# Side-chain chemistry of a minibinder against a Bacillota metal-binding protein

The site on this metal-binding protein from Bacillota mixes aromatic rings with charged side chains and loops whose backbone can form hydrogen bonds. A binder must cover the nonpolar surface while compensating any polar groups it shields from water.

Target sequence: MDLVKEAIFLGFSGAAVMDTKELVFVPEYRTFCEENLCGCYNVNPACPPESGTAEEMKQRALQYEKTLVLQTMQEDMHDSAQYKKDKLLQNKMTEELAEKMKAEGKTDILIMSAGPYKHNSCMSAYCVDAQKMADAAGMLCWTDDGMVRYFSQILFHE

Starting minibinder, 76 residues: GKEEIVEQLRSFIEEAIEKQKEDPEKRERGEELLEELDETDNIDDMVYIFFAARNIGGLKINPEFHLLYQVFFHMP

Here is the predicted structure of the unmutated complex.
């Protein structure tokens, strides 16, 4: 399966495969989870503390040699409710692609979701720097072009 | 932490106000957002304020606000 081609076929605005070791982990970002800024700390088993320390989660991600970085893009409606709806769409599309990967024999995979989603830990729980991730993947992240971009990852073995 | 996010959001709004110095209506809106920021301490209000400040317009992506973007675009 050509993962990038399949992702684009499913409707992602962008997809790229890169080495997981190119991700930049910023353990200081864990403080935002610990201060419960999103409301999920110590509530969702996929969130801290049950999900693990910043270091434990970093090492978990690094067990996978490759990451498929996935992007959707939506018009910025300047509405805080928009990002929740758009993240849900990103996560549903990511789940669909992951199921296709599993059906073709890639059964040991790890999803970094756009915010907590079902049993998946989000990129923020992994303390991933989103701009540096996008740079490494050759994608736009934060822009002035009237668009909002959302990200998820599927980590896998080469 | 949270205090760092609030300080960066304040600076973000102040930059938006400065860039709109020839649009009194947008400058007044920015001042209102600063007052709202001083009155809130929850993430949902701060997310609203962030997107409202972007709606004032004229801001380019500035690495100084890296933490704001990381938090408000990528945290749940």
């Amino acid at each position: 399966m050509d993962l990038v081609k399949e992702a684009i076929f499913l409707g992602f605005s962008g997809a790229a495969v890169m080495d997981t070791k190119e991700l930049v982990f910023v353990p200081e970002y864990r403080t935002f989870c610990e201060e419960n800024l999103c409301g999920c700390y110590n509530v969702n088993p996929a969130c801290p503390p049950e999900s693990g320390t910043a270091e434990e989660m970093k090492q978990r991600a690094l067990q996978y040699e490759k990451t498929l970085v996935l992007q959707t893009m939506q018009e910025d409606m300047h509405d805080s409710a928009q990002y929740k709806k758009d993240k849900l769409l990103q996560n549903k599309m990511t789940e669909e692609l992951a199921e296709k990967m599993k059906a073709e024999g890639k059964t040991d995979i790890l999803i970094m979701s756009a915010g907590p989603y079902k049993h998946n830990s989000c990129m923020s729980a992994y303390c991933v720097d989103a701009q540096k991730m996008a740079d490494a993947a050759g994608m736009l992240c934060w822009t002035d072009d009237g668009m909002v971009r959302y990200f998820s990852q599927i980590l896998f073995h080469e | 932490g949270k205090e760092e996010i609030v300080e960066q959001l304040r600076s973000f709004i102040e930059e938006a106000i400065e860039k709109q110095k020839e649009d009194p209506e947008k400058r007044e809106r920015g001042e209102e957002l600063l007052e709202e920021l001083d009155e809130t301490d929850n993430i949902d209000d701060m997310v609203y304020i962030f997107f409202a400040a972007r709606n004032i317009g004229g801001l380019k992506i500035n690495p100084e606000f890296h933490l704001l973007y990381q938090v408000f675009f990528h945290m749940p």

All structures and outcomes here are computed: prediction, not an assay, decides how each design ranks. Each step mutates the best design so far, the parent, which is replaced only when a variant ranks better. Mutated residues belong to the binder, and their contact partners to the target.

1. L59F+Q70T alters a loop leucine that grazes target D144 and a helix 4 glutamine that contacts Y29 and W142 and hydrogen-bonds to the V128 and A130 backbone. The variant ranks worse and has no reliable pose. Threonine may be too short to reach that backbone, although L59F could also be responsible.

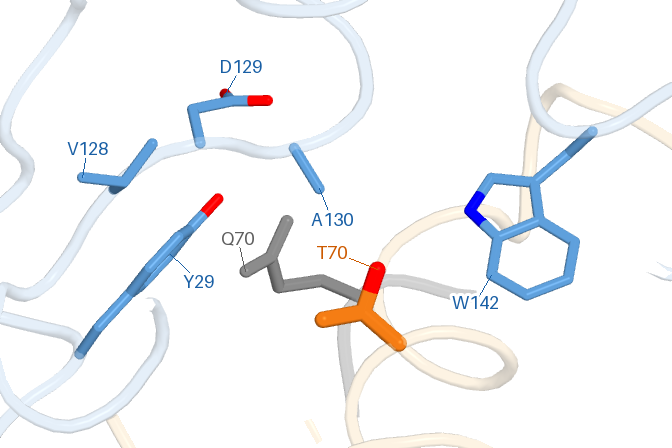
Q70T near target Y29, V128, A130 and W142, with the old side chain gray, the new one orange and target residues blue. Only one of the repeated predictions is pictured each time, with dashes for its possible hydrogen bonds; a bond that most other predictions lack is treated as absent in the text.

2. In V47Y+H74V, the original helix 3 valine rests on target Y83, while the helix 4 histidine meets A130, W142 and F151 and hydrogen-bonds to W142 and S124. The result is a poorer predicted binder that cannot be placed confidently. Crowding at 47 or loss of the ring at 74 could explain this.

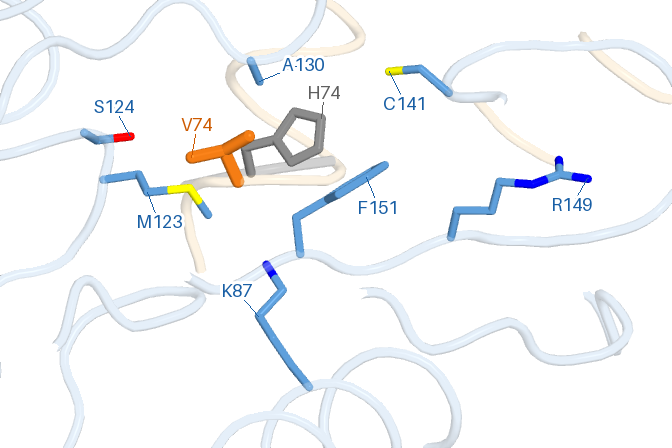
H74V beside target S124, A130 and F151.

3. H74F+M75F replaces the same histidine and the following loop methionine, which touches target F32 and bonds through its backbone to K87. The ranking is essentially unchanged. F74 contacts M123, V128 and A130, and F75 lies against S124, suggesting that the histidine's hydrogen bond is dispensable when another ring fills the space.

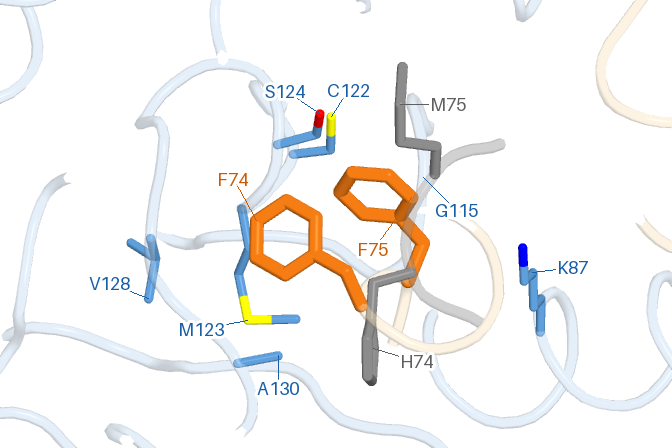
H74F+M75F with target M123, S124, V128 and A130.

4. I43R+D44L changes helix 3 where I43 touches target L37 and D44 forms a salt bridge with K84. The pair is predicted to diminish binding, and no dependable pose emerges. Placing a charge against leucine and removing the lysine's partner are both plausible costs.

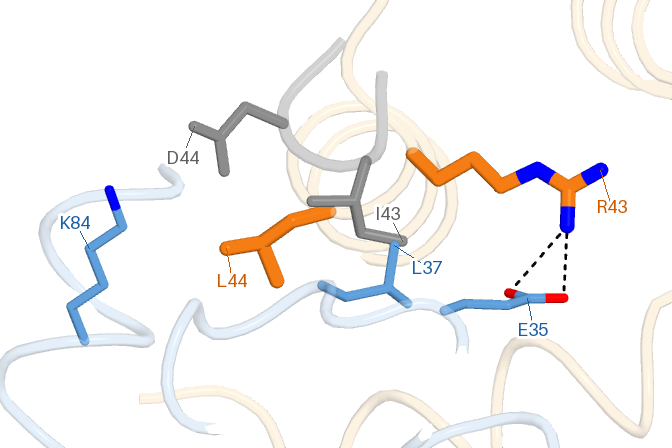
I43R+D44L near target E35, L37 and K84.

5. R54H+H74Y exchanges the histidine beside target W142 and a helix 3 arginine that pairs with D76 and bonds to the T143 backbone. The modelled interface improves, and both mutations enter the parent. H54 hydrogen-bonds to D76, while Y74 contacts M123, A130 and F151 and keeps the backbone bond to S124. The larger ring may fill this patch better, but neither mutation is tested alone.

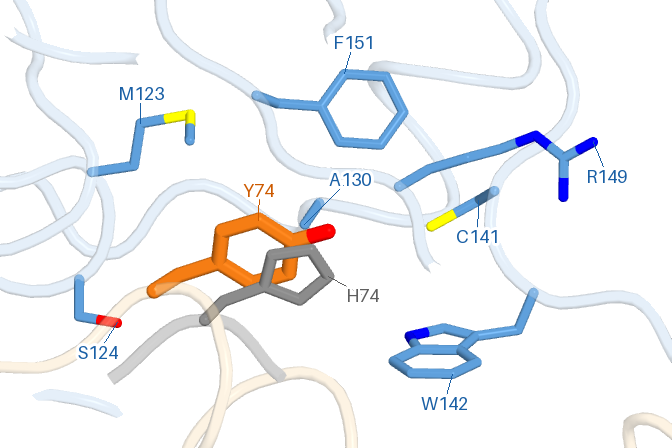
H74Y among target M123, S124, A130 and F151.

6. L67F enlarges a helix 4 leucine lying against target Y29 and F32. This design ranks far worse. Phenylalanine touches the same residues, so the contacts do not explain the loss; a rigid ring may simply fit poorly here.

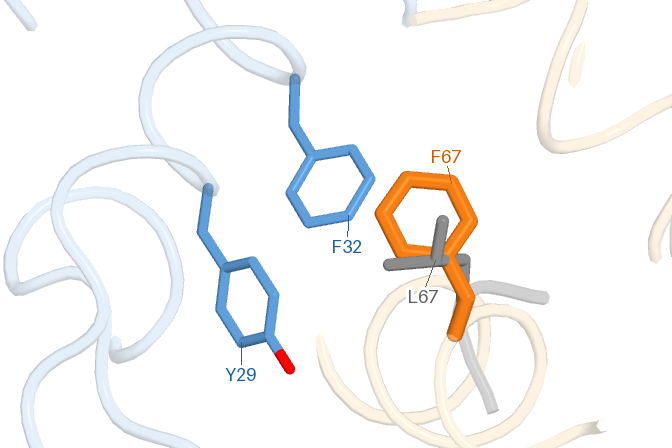
L67F against target Y29 and F32.

7. F73H+M75F replaces a helix 4 ring contacting target W142, V148 and Y150, and the methionine beside F32, C33 and K87. The modelled interface deteriorates. H73 retains W142 and bonds to the R149 backbone, while F75 moves to S124. Lost nonpolar contact at either position may outweigh the new bond.

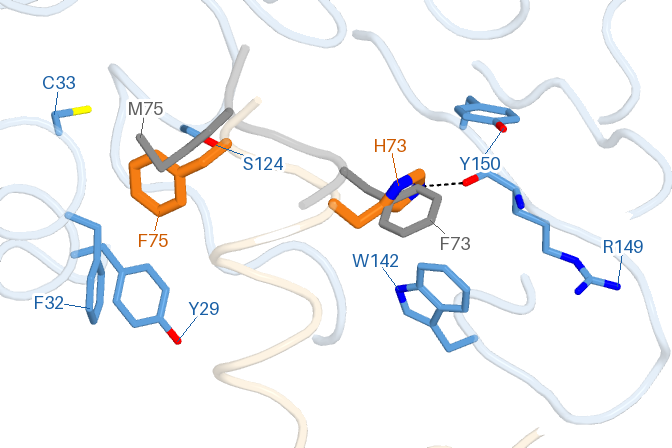
F73H+M75F with target F32, S124, W142 and R149.

8. H54R+L59V reverts the histidine bonded to target D76 and shortens the leucine that skims D144. Predicted binding stays about level. R54 lies on W142 and bonds to the T143 and M147 backbone, while V59 remains peripheral. Tolerance of the reversion suggests that H74Y supplies most of the gain in step 5.

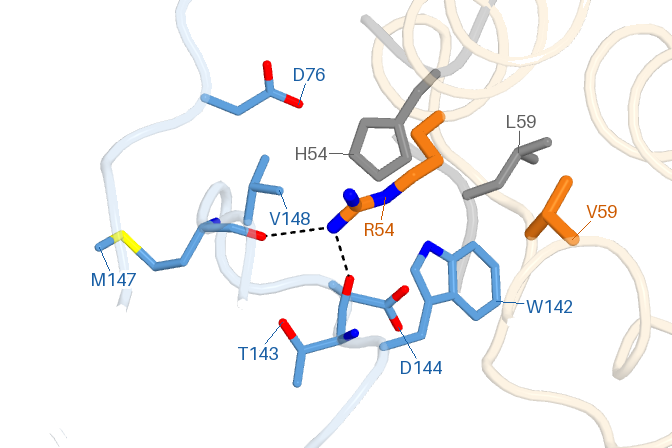
H54R+L59V near target D76, W142, T143 and D144.

9. F51Q puts an amide in place of a helix 3 ring that rests on target H78 and Y83. It makes a poorer predicted binder. Q51 only brushes these residues, D76 and W142, probably because it lacks the broad nonpolar face suited to aromatic neighbours.

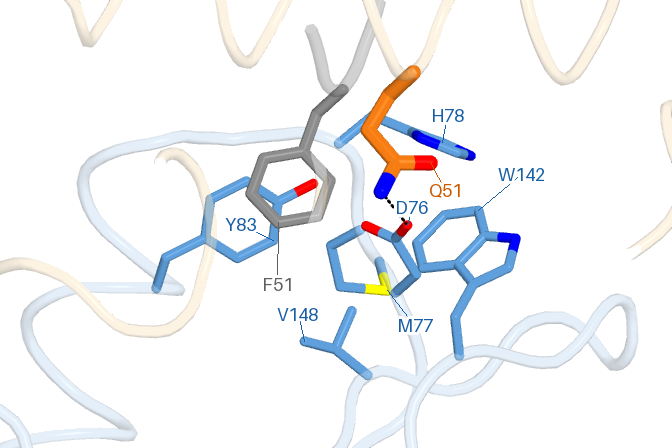
F51Q beside target H78, Y83 and W142.

10. L67N+F73Y adds polarity to the helix 4 positions facing target Y29 and F32 and, at 73, W142, V148 and Y150. The combination ranks worse. N67 keeps only F32, Y73 shifts to C141, and binder Y74 loses its bond to S124. Either mutation could loosen the helix's fit.

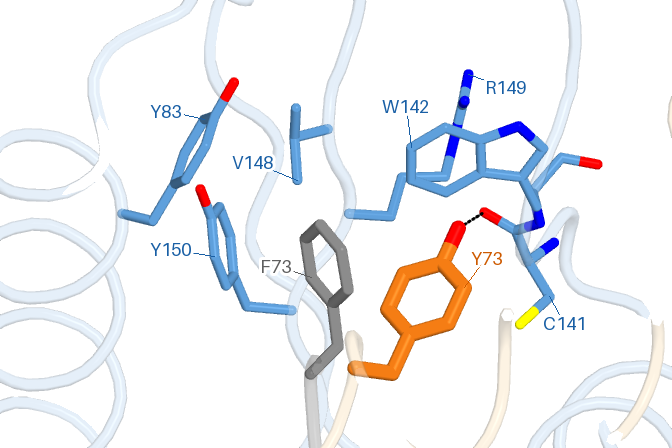
F73Y with target C141, W142, V148 and Y150.

11. Y48H+F51Q changes a helix 3 tyrosine that grazes target S80, along with the ring on H78 and Y83. Binding is predicted to diminish. H48 finds no lasting partner and Q51 retains only Y83. Given step 9, losing F51 is probably explanation enough.

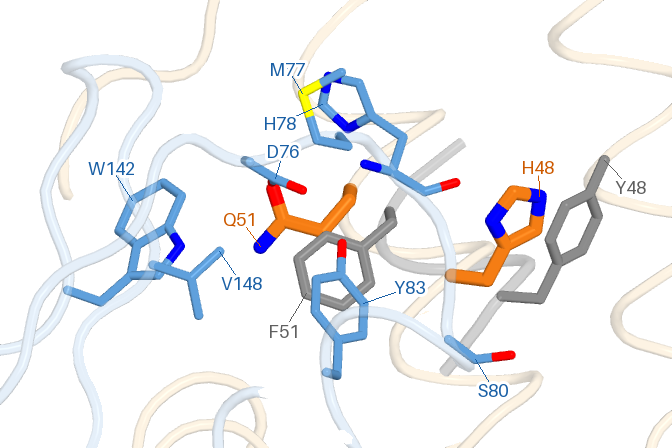
Y48H+F51Q near target H78, S80 and Y83.

12. Y69W+V71F enlarges helix 4 residues that touch target W142 and F32, respectively. The modelled interface deteriorates sharply, leaving the pose uncertain. This face of the helix may lack room for added bulk, though the two effects cannot be separated.

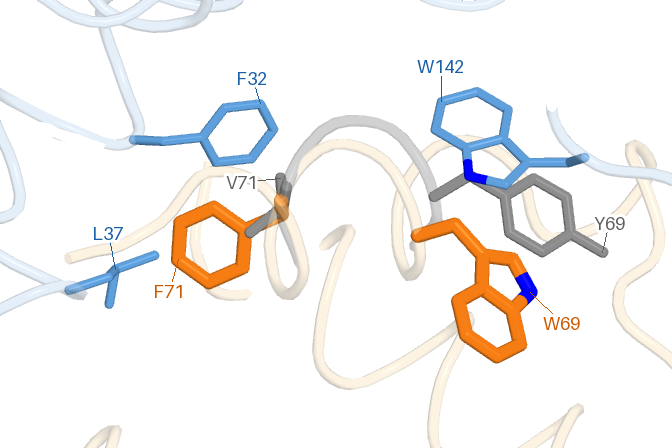
Y69W+V71F with target F32, L37 and W142.

13. F73Y alone adds a hydroxyl to the ring against target W142, V148 and Y150. The variant ranks worse. Y73 keeps W142 and bonds to the C141 backbone, but binder Y74 again loses its S124 bond. Accommodating the longer side chain may displace its neighbours.

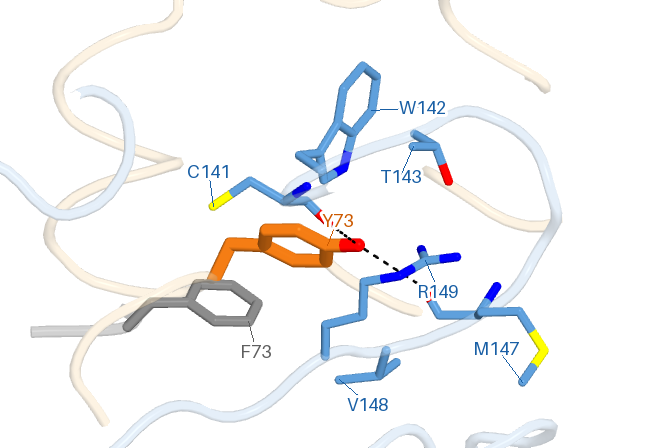
F73Y near target C141, W142 and V148, with the old binder laid onto the new pose.

14. N55Q lengthens a helix 3 amide that touches target H78. The design is a poorer predicted binder. Q55 makes only glancing contact with D76 and M77, although binder Y48 gains contacts along that loop, so the cause is unclear.

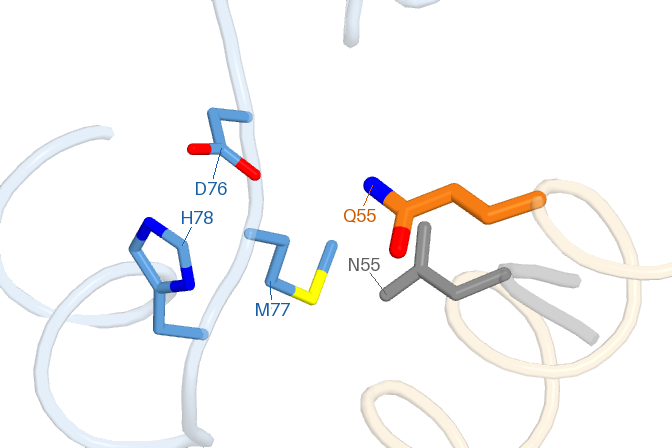
N55Q beside target D76, M77 and H78.

15. E4Q+N55S neutralizes a helix 1 glutamate that skims target F32 and shortens the asparagine on H78. It ranks about level with the parent. Q4 has no steady partner and S55 scarcely reaches H78, suggesting that position 55 tolerates shortening more readily than extension.

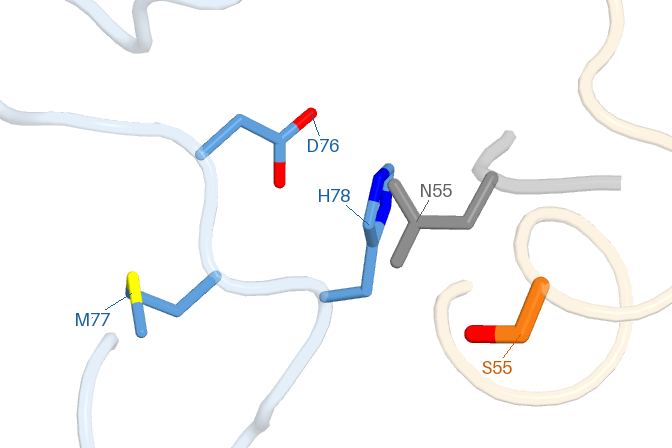
N55S beside target D76, M77 and H78.

16. F73Q substitutes a flexible amide for the ring on target W142, V148 and Y150. The mutation is predicted to boost binding and is carried forward. Q73 both touches and hydrogen-bonds to W142. The pose shifts: binder Y48 gains M77 and H78, while helix 1 loses contacts with F32, E35 and L37. Glutamine may permit a seating that the rings tried here prevent.

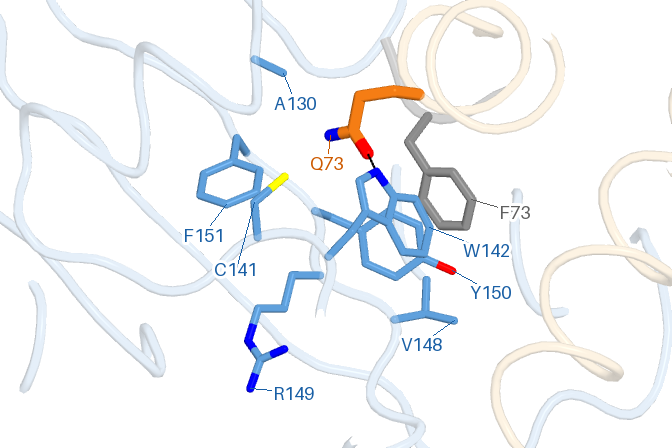
F73Q among target W142, V148, R149 and Y150.

17. K2M+L67R replaces a helix 1 lysine, now without a steady partner, and the leucine on target F32. The design ranks better, and both mutations are kept. R67 preserves the F32 contact and adds a salt bridge to E35, whereas M2 only grazes L37. Arginine, with its flexible stem and charged tip, is the likelier contributor, though it is not tested alone.

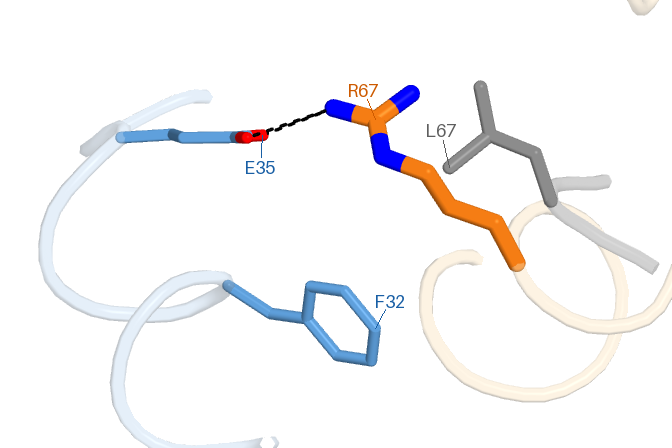
L67R with target F32 and E35.

The best design overall carries K2M+R54H+L67R+F73Q+H74Y. It ranks far better than the start and has a confidently predicted interface.

Final sequence: GMEEIVEQLRSFIEEAIEKQKEDPEKRERGEELLEELDETDNIDDMVYIFFAAHNIGGLKINPEFHRLYQVFQYMP

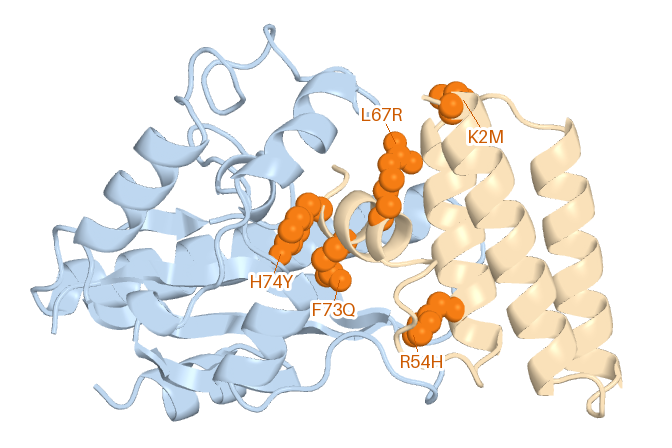
The final complex, with the target pale blue, the binder pale orange and side chains that differ from the start as orange spheres.

The predictions favor an interface carried by binder helices 3 and 4. On helix 4, they favor a ring at 74, probably tyrosine, against target M123 and A130; glutamine at 73, bonding to W142 and the R149 backbone; and arginine at 67, spanning F32 and E35. Binder Q70 is retained, reaching the V128 and A130 backbone. On helix 3, they favor an aromatic residue at 51 against target Y83 and W142, a short polar residue at 55 and, less certainly, an acid at 44 opposite K84.

The predictions disfavor phenylalanine at binder position 67, tyrosine at 73, glutamine at 51 or 55, and enlarging 69 and 71 together. Although this site is rich in aromatic residues, flexible polar side chains outrank rings at some positions, apparently where they can both cover a surface and reach a bonding partner.